# Mutating a nanobody against a dinitrogenase iron-molybdenum cofactor biosynthesis protein

The target is a dinitrogenase iron-molybdenum cofactor biosynthesis protein from Synergistota, possibly a single domain of it: MKIAIASEGQTLESPVAERFGRCPFFLIVEEEGTLLEAISNDATKASHGAGGMAVQTIAAHGVSALIAPRLGPNATMALKASGIRAFESSGQSCKEALEDFKKGSLKEIPLN

The starting nanobody, numbered sequentially rather than by an antibody scheme, is: EVQLVESGGGLVQAGGSLRLSCVASGIIISDSAMAWYRQPPGNERDWVATIFDDFIAYADSVKGRFTVSRDNAKNTLYLQMNSLEPEDTATYYCWDARNKIWGQGTLVTVSS

Predicted complex (target, then binder):
Amino acid sequence: MKIAIASEGQTLESPVAERFGRCPFFLIVEEEGTLLEAISNDATKASHGAGGMAVQTIAAHGVSALIAPRLGPNATMALKASGIRAFESSGQSCKEALEDFKKGSLKEIPLN
Amino acid sequence: EVQLVESGGGLVQAGGSLRLSCVASGIIISDSAMAWYRQPPGNERDWVATIFDDFIAYADSVKGRFTVSRDNAKNTLYLQMNSLEPEDTATYYCWDARNKIWGQGTLVTVSS
């Protein structure tokens, strides 16, 4: 299973991003905690539709789960359509968020 | 109106096995990230295992001895506990990460 983390930087020590759609990077990790790739988020430049573009980016990397802050309605719809489950994190490092994800202590975001 | 009810706890000798059940009502268990936690006497709750979709993770202290599983038709989460040790003595709780709901707990006592 691959997991995407919305990140302010390129390493697991980086903070989880403040916003999903315009976060600078997505960290692609394996469930064991190995960082596979830090990808730049082209949606940061979008005038609108950034949430949907961001989801297309992570879906193209074959992720099954997303760790992110609160999501907007466009991101929520795109995640549901892509079959990607979402878990809320903010105010911590990506490494800490990944550990909380493994423990089931992050709230799962409903994709209604 | 969401309820999680654990059962299957009891007294067992070291080296023995137990299977815990957590029956969910008011939710569909396959729609939530589910976890087992345990609270040893006089201590805080510790994470044991997490399951959702194909993702399964265990705490190091139980890896290889415990198995989490679910039966979607019965809306039930299971914890198979093998090779039990006295340090496994605790109240075991199931946890729904989506709804932030705890079960009432089931006591497991492992005697030497």
């Amino acid at each position: 299973m691959k997991i995407a983390i919305a990140s302010e930087g390129q390493t697991l020590e980086s903070p989880v991003a403040e916003r999903f759609g315009r976060c600078p990077f997505f960290l692609i990790v394996e469930e064991e905690g190995t960082l596979l790739e830090a990808i730049s988020n082209d949606a940061t430049k979008a005038s609108h539709g950034a949430g949907g573009m961001a989801v297309q980016t992570i879906a193209a990397h074959g992720v099954s789960a997303l760790i992110a802050p609160r999501l907007g309605p466009n991101a929520t719809m795109a995640l549901k359509a892509s079959g990607i489950r979402a878990f809320e994190s903010s105010g911590q490092s990506c490494k800490e968020a990944l550990e909380d994800f493994k423990k089931g202590s992050l709230k799962e975001i409903p994709l209604n | 109106e969401v309820q999680l009810v654990e059962s299957g706890g009891g007294l067992v000798q070291a080296g023995g096995s137990l299977r815990l059940s957590c029956v969910a009502s008011g939710i569909i268990i396959s729609d939530s990230a589910m976890a087992w936690y345990r609270q040893p006497p006089g201590n805080e709750r510790d994470w044991v295992a997490t399951i959702f979709d194909d993702f399964i993770a265990y705490a190091d202290s139980v890896k290889g001895r415990f198995t989490v599983s679910r039966d979607n038709a019965k809306n039930t989460l299971y914890l198979q506990m093998n090779s039990l040790e006295p340090e496994d003595t605790a109240t075991y709780y199931c946890w729904d990460a989506r709804n932030k709901i705890w079960g009432q707990g089931t006591l497991v006592t492992v005697s030497s």

All structures and outcomes here come from a model's predictions, not from experiments.

## 1. F52W

What happens to binding if we go with F52W? It is predicted to weaken. In CDR2, F52 packs against the target's M1, R85, F87 and F101, a largely hydrophobic patch that suits a phenyl ring. With tryptophan, the model finds no reliable pose, perhaps because the larger ring does not fit.

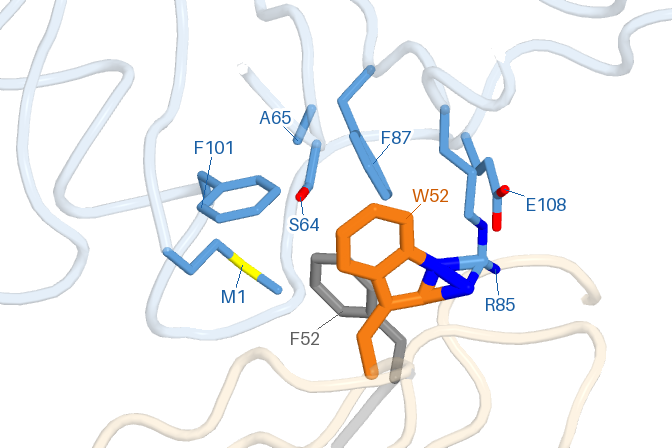
F52W is shown near the target's M1, R85, F87 and F101, with the old side chain in gray, the new one in orange and target residues in blue. The close-ups each come from a single predicted structure, whose polar contacts are dashed; the description keeps to bonds found in a majority of the models.

## 2. S30G

Plainly put, does S30G help or harm binding? Neither, really, in the prediction. This CDR1 serine only grazes the target's R85, and glycine does the same, so the hydroxyl seems to add little. The baseline keeps serine.

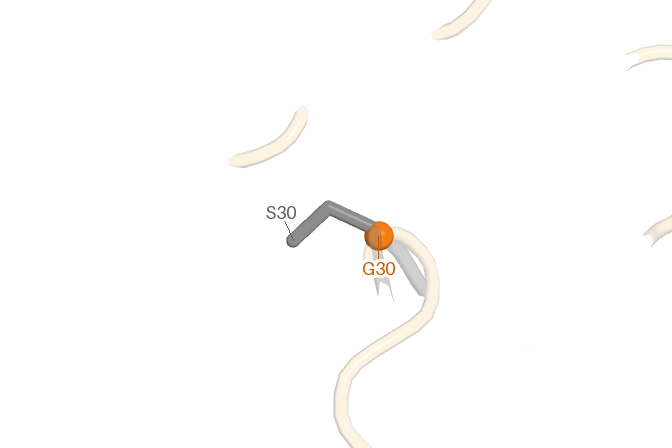
S30G is shown with no target residue close enough to be drawn.

## 3. F52R

Is F52R harmful or helpful to the complex? The model finds it harmful. The ring's packing against the target's M1, R85, F87 and F101 gives way to an uncertain pose. Arginine would put a positive charge on a greasy surface beside the target's own R85, a plausible mismatch.

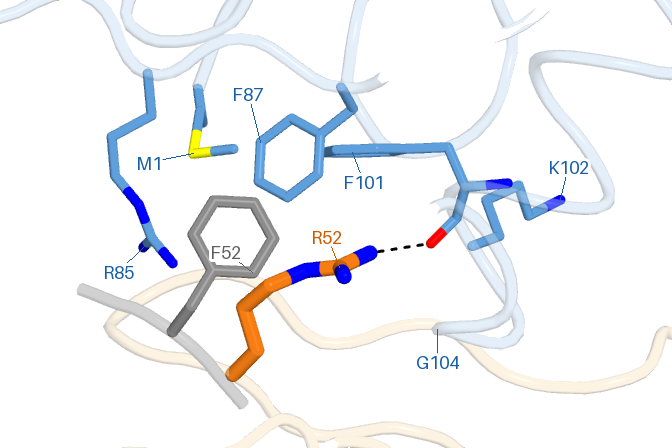
F52R is shown with the target's M1, R85, F87 and F101.

## 4. A97L

What verdict would you give A97L? Unfavourable; predicted binding goes down. A97 in CDR3 makes a backbone-to-backbone hydrogen bond with the target's E108, whereas the leucine mutant cannot be placed with confidence. A branched, nonpolar side chain may be awkward so close to the target's main chain.

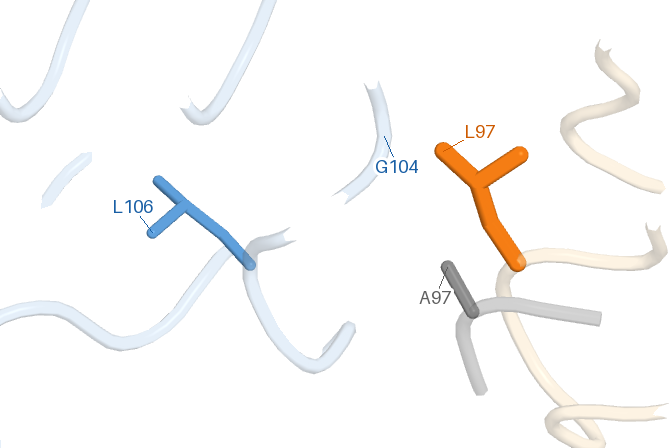
A97L is shown with the target's G104 and L106.

## 5. D31W

What happens to binding with D31W? It is expected to get weaker. The binder's D31, in CDR1, hydrogen-bonds through its backbone to the target's R85, and the mutant has no dependable pose. Tryptophan could make the same backbone bond, so its bulk or the lost negative charge may be responsible.

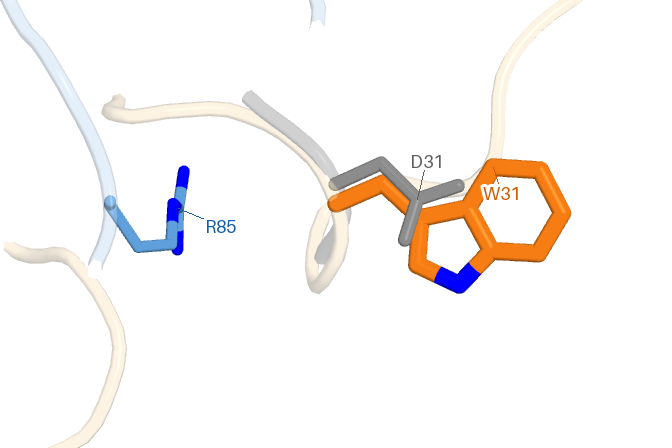
D31W is shown with the target's R85.

## 6. D31Y and F52I

Do D31Y and F52I together help or harm binding? They harm it, according to the model. The baseline has a backbone bond from D31 to the target's R85, and packs F52 against that arginine and its hydrophobic neighbours. The double mutant's placement is uncertain, and the blame cannot be assigned to either mutation alone.

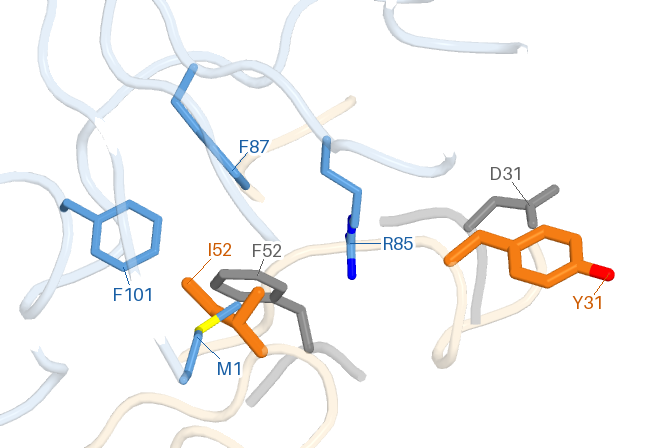
D31Y and F52I are shown with the target's M1, R85, F87 and F101.

## 7. A57F

Is A57F harmful or helpful to the complex? It is predicted to be helpful. A57 in CDR2 hardly reaches the target's K102, while phenylalanine packs against E31, F101 and K102. The ring probably fills unused space between an aromatic neighbour and the hydrocarbon parts of charged side chains.

Nearby, the binder's D54 gains the target's M1, and F55 gains I3 and S64. F52 leaves M1, and hydrogen bonds from A33 to the target's E108 and from W47 to its K103 disappear. This mutant becomes the baseline.

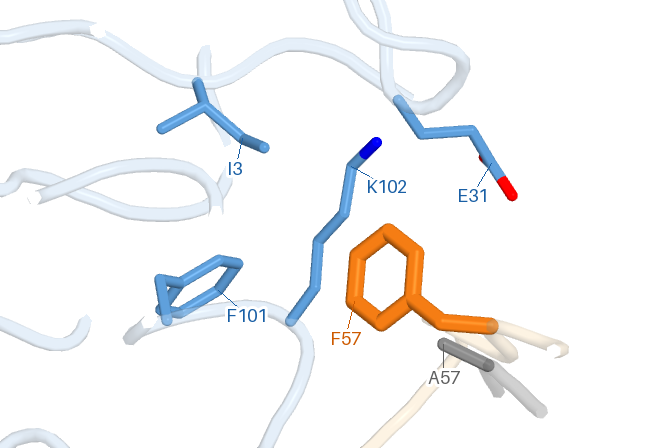
A57F is shown with the target's I3, E31, F101 and K102.

## 8. F52G

What is your verdict on F52G? Neutral; computed binding is roughly flat. Glycine gives up the packing against the target's R85, F87 and F101, and some neighbouring CDR2 contacts go too. However, the binder's S30 and A33 gain backbone bonds to the target's R85 and E108, and F55 reaches F101.

These gains may compensate. With F57 present, losing the ring is tolerable, which suggests that the earlier replacements suffered from what they introduced. The baseline retains F52.

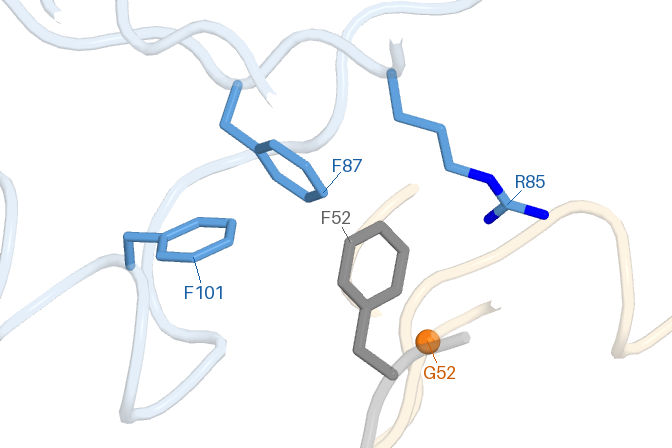
F52G is shown with the target's R85, F87 and F101.

## 9. F57L and K100D

What happens if we go with F57L and K100D? Predicted binding gets far weaker. In the baseline, F57 packs against the target's E31, F101 and K102, while K100 in CDR3 brushes S105 and K107. The mutant yields no trustworthy pose. Leucine may cover the ring's site poorly, or the charge reversal may be disruptive; the two are not separated here.

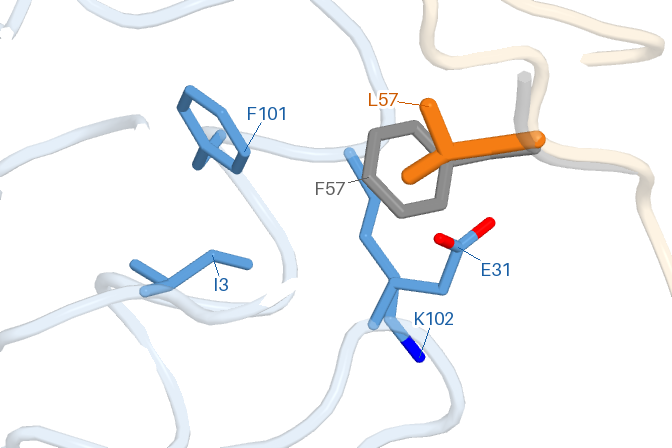
F57L is laid onto the earlier design's pose, with the target's I3, E31, F101 and K102.

## 10. A97N

Does A97N help or harm binding? It helps greatly in the prediction. In the current baseline, A97 packs against the target's G104. Asparagine keeps that contact and adds a hydrogen bond to the backbone of L106. Elsewhere, the binder's I56 gains a backbone bond to the target's E31.

Leucine is similar in size but fared worse than alanine on the starting design, so the polar amide is the likely advantage. A97N is carried forward.

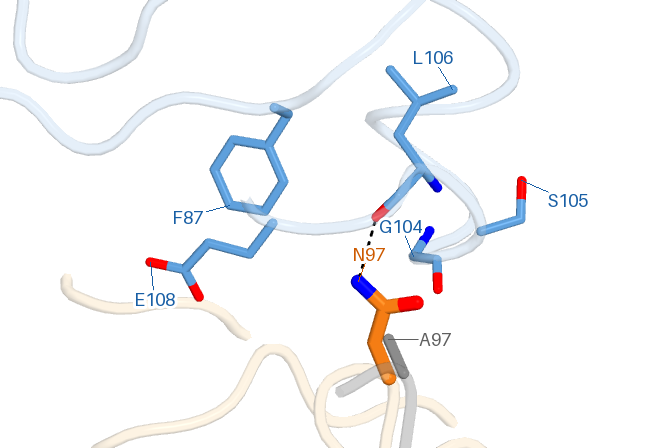
A97N is shown with the target's F87, G104, S105, L106 and E108.

## 11. F57P

Is F57P harmful or helpful to the complex? Very harmful, the model predicts. Proline still touches the target's K102 but loses E31 and F101. The binder's F52 gains M1 and F55 gains K102, while D54 leaves M1 and F55 leaves S64 and A65. Proline lacks the ring's reach and may also distort the CDR2 backbone.

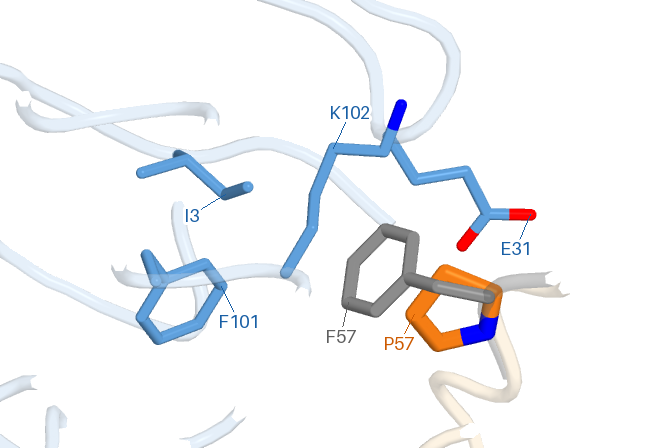
F57P is shown with the target's I3, E31, F101 and K102.

## 12. T50W

What verdict would you give T50W? Strongly unfavourable; expected binding falls sharply. T50 in CDR2 hydrogen-bonds to the backbone of the target's K102, and with tryptophan no convincing pose emerges. A small hydroxyl suits this close approach to the end of a target helix, where an indole probably has no room.

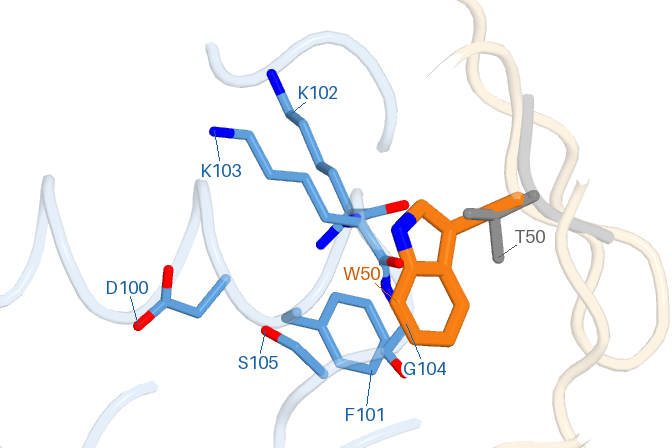
T50W is laid onto the earlier design's pose, with the target's residues D100 through S105.

## 13. F55E

What happens to binding with F55E? It becomes much weaker in the model. F55 in CDR2 lies against the target's M1, I3, E31, S64 and A65, but the glutamate mutant does not dock reliably. It likely pays both for lost hydrophobic packing and for placing a negative charge near the target's E31.

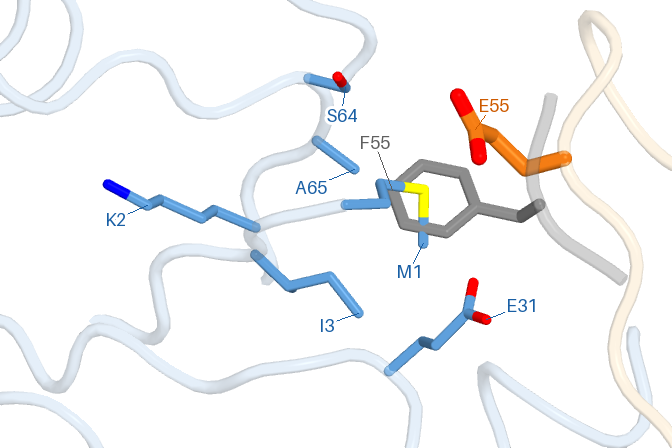
F55E is shown with the target's M1, K2, I3, E31, S64 and A65.

## 14. D53Q and I56N

Do D53Q and I56N help or harm binding? They are predicted to harm it badly. D53 in CDR2 packs against the target's R85 and forms a salt bridge with it, whereas neutral glutamine only skims R85 and S64. N56 keeps the backbone bond to the target's E31, and the binder's F55 loses A65. The missing salt bridge is a natural suspect, although I56N may contribute.

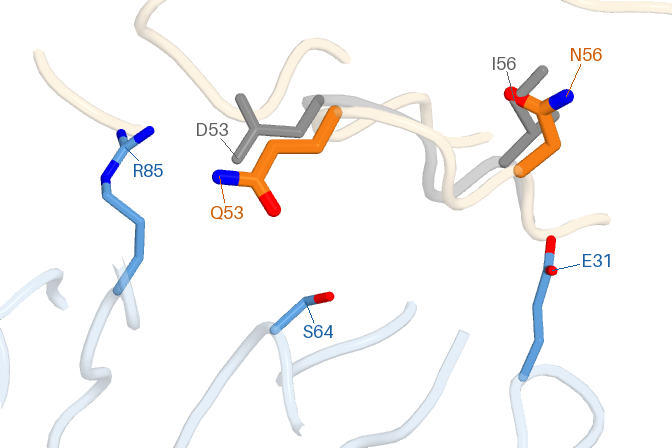
D53Q and I56N are shown with the target's E31, S64 and R85.

## 15. A33M and K100R

Are A33M and K100R harmful or helpful to the complex? Helpful, by the prediction. A33 in CDR1 has no lasting target contact in the baseline, but methionine's flexible, nonpolar chain reaches F87, F101 and G104. The binder's K100 only brushes the target's S105, L106 and K107, while arginine hydrogen-bonds to the S105 backbone and packs against K107.

CDR2 also adjusts: F52 gains the target's M1 and A65, and F57 gains M1, while D54 loses M1 and F55 loses I3 and E31. Either mutation could account for the improvement, and both enter the baseline.

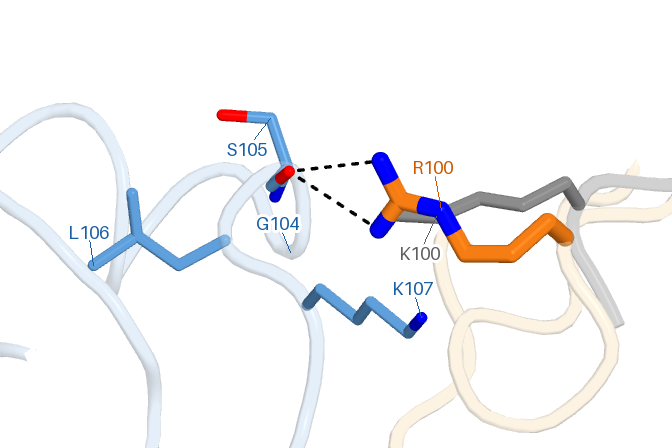
K100R is shown with the target's G104, S105, L106 and K107.

## 16. W95V

What is your verdict on W95V? Very unfavourable; computed binding drops a long way. W95 in CDR3 hydrogen-bonds to the backbone of the target's G104. Valine is shorter, has no side-chain donor and makes no persistent contact, which probably explains the loss. Contacts also shift in CDR2, where D53, D54 and F55 gain packing, but F52 and F57 leave the target's M1.

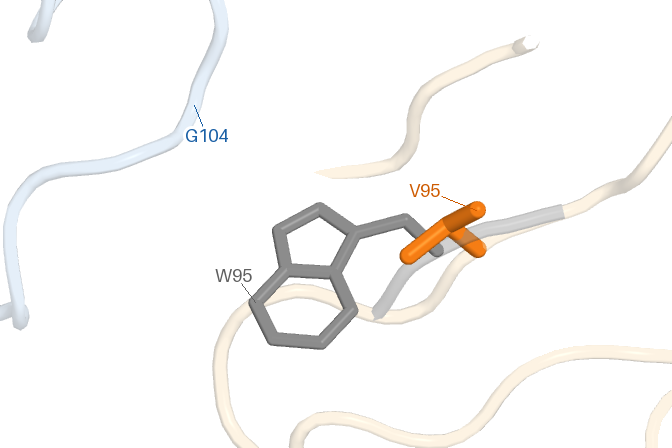
W95V is shown with the target's G104.

## What this target wants

The best design comes from mutant 15 and carries A33M, A57F, A97N and K100R. It has a confidently modelled interface and is predicted to bind far better than the start.

Its sequence is: EVQLVESGGGLVQAGGSLRLSCVASGIIISDSMMAWYRQPPGNERDWVATIFDDFIFYADSVKGRFTVSRDNAKNTLYLQMNSLEPEDTATYYCWDNRNRIWGQGTLVTVSS

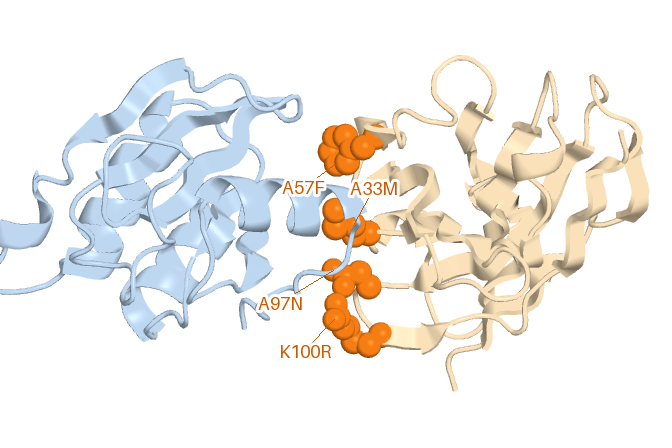
The final complex is shown with the target in pale blue, the binder in pale orange and the side chains that differ from the start as orange spheres.

The predictions favor hydrophobic cover for the target's M1, F87 and F101, supplied by the binder's M33, F52, F55 and F57. The ring at 57 has the most direct support, while the ring at 52 can be removed at little cost in the one baseline where that is tried. Beside this patch, they favor keeping the binder's D31 and D53 near the target's R85.

Along the target's backbone from K102 to L106, they favor hydrogen-bonding side chains: a small hydroxyl at binder position 50, tryptophan at 95 and an amide at 97. The binder's Y37 and R100 also bond to this stretch, and R98 forms a salt bridge with the target's E108.

The predictions argue against tryptophan at binder positions 31, 50 and 52, arginine at 52, glutamate at 55, proline at 57, and aliphatic replacements such as valine at 95 or leucine at 97.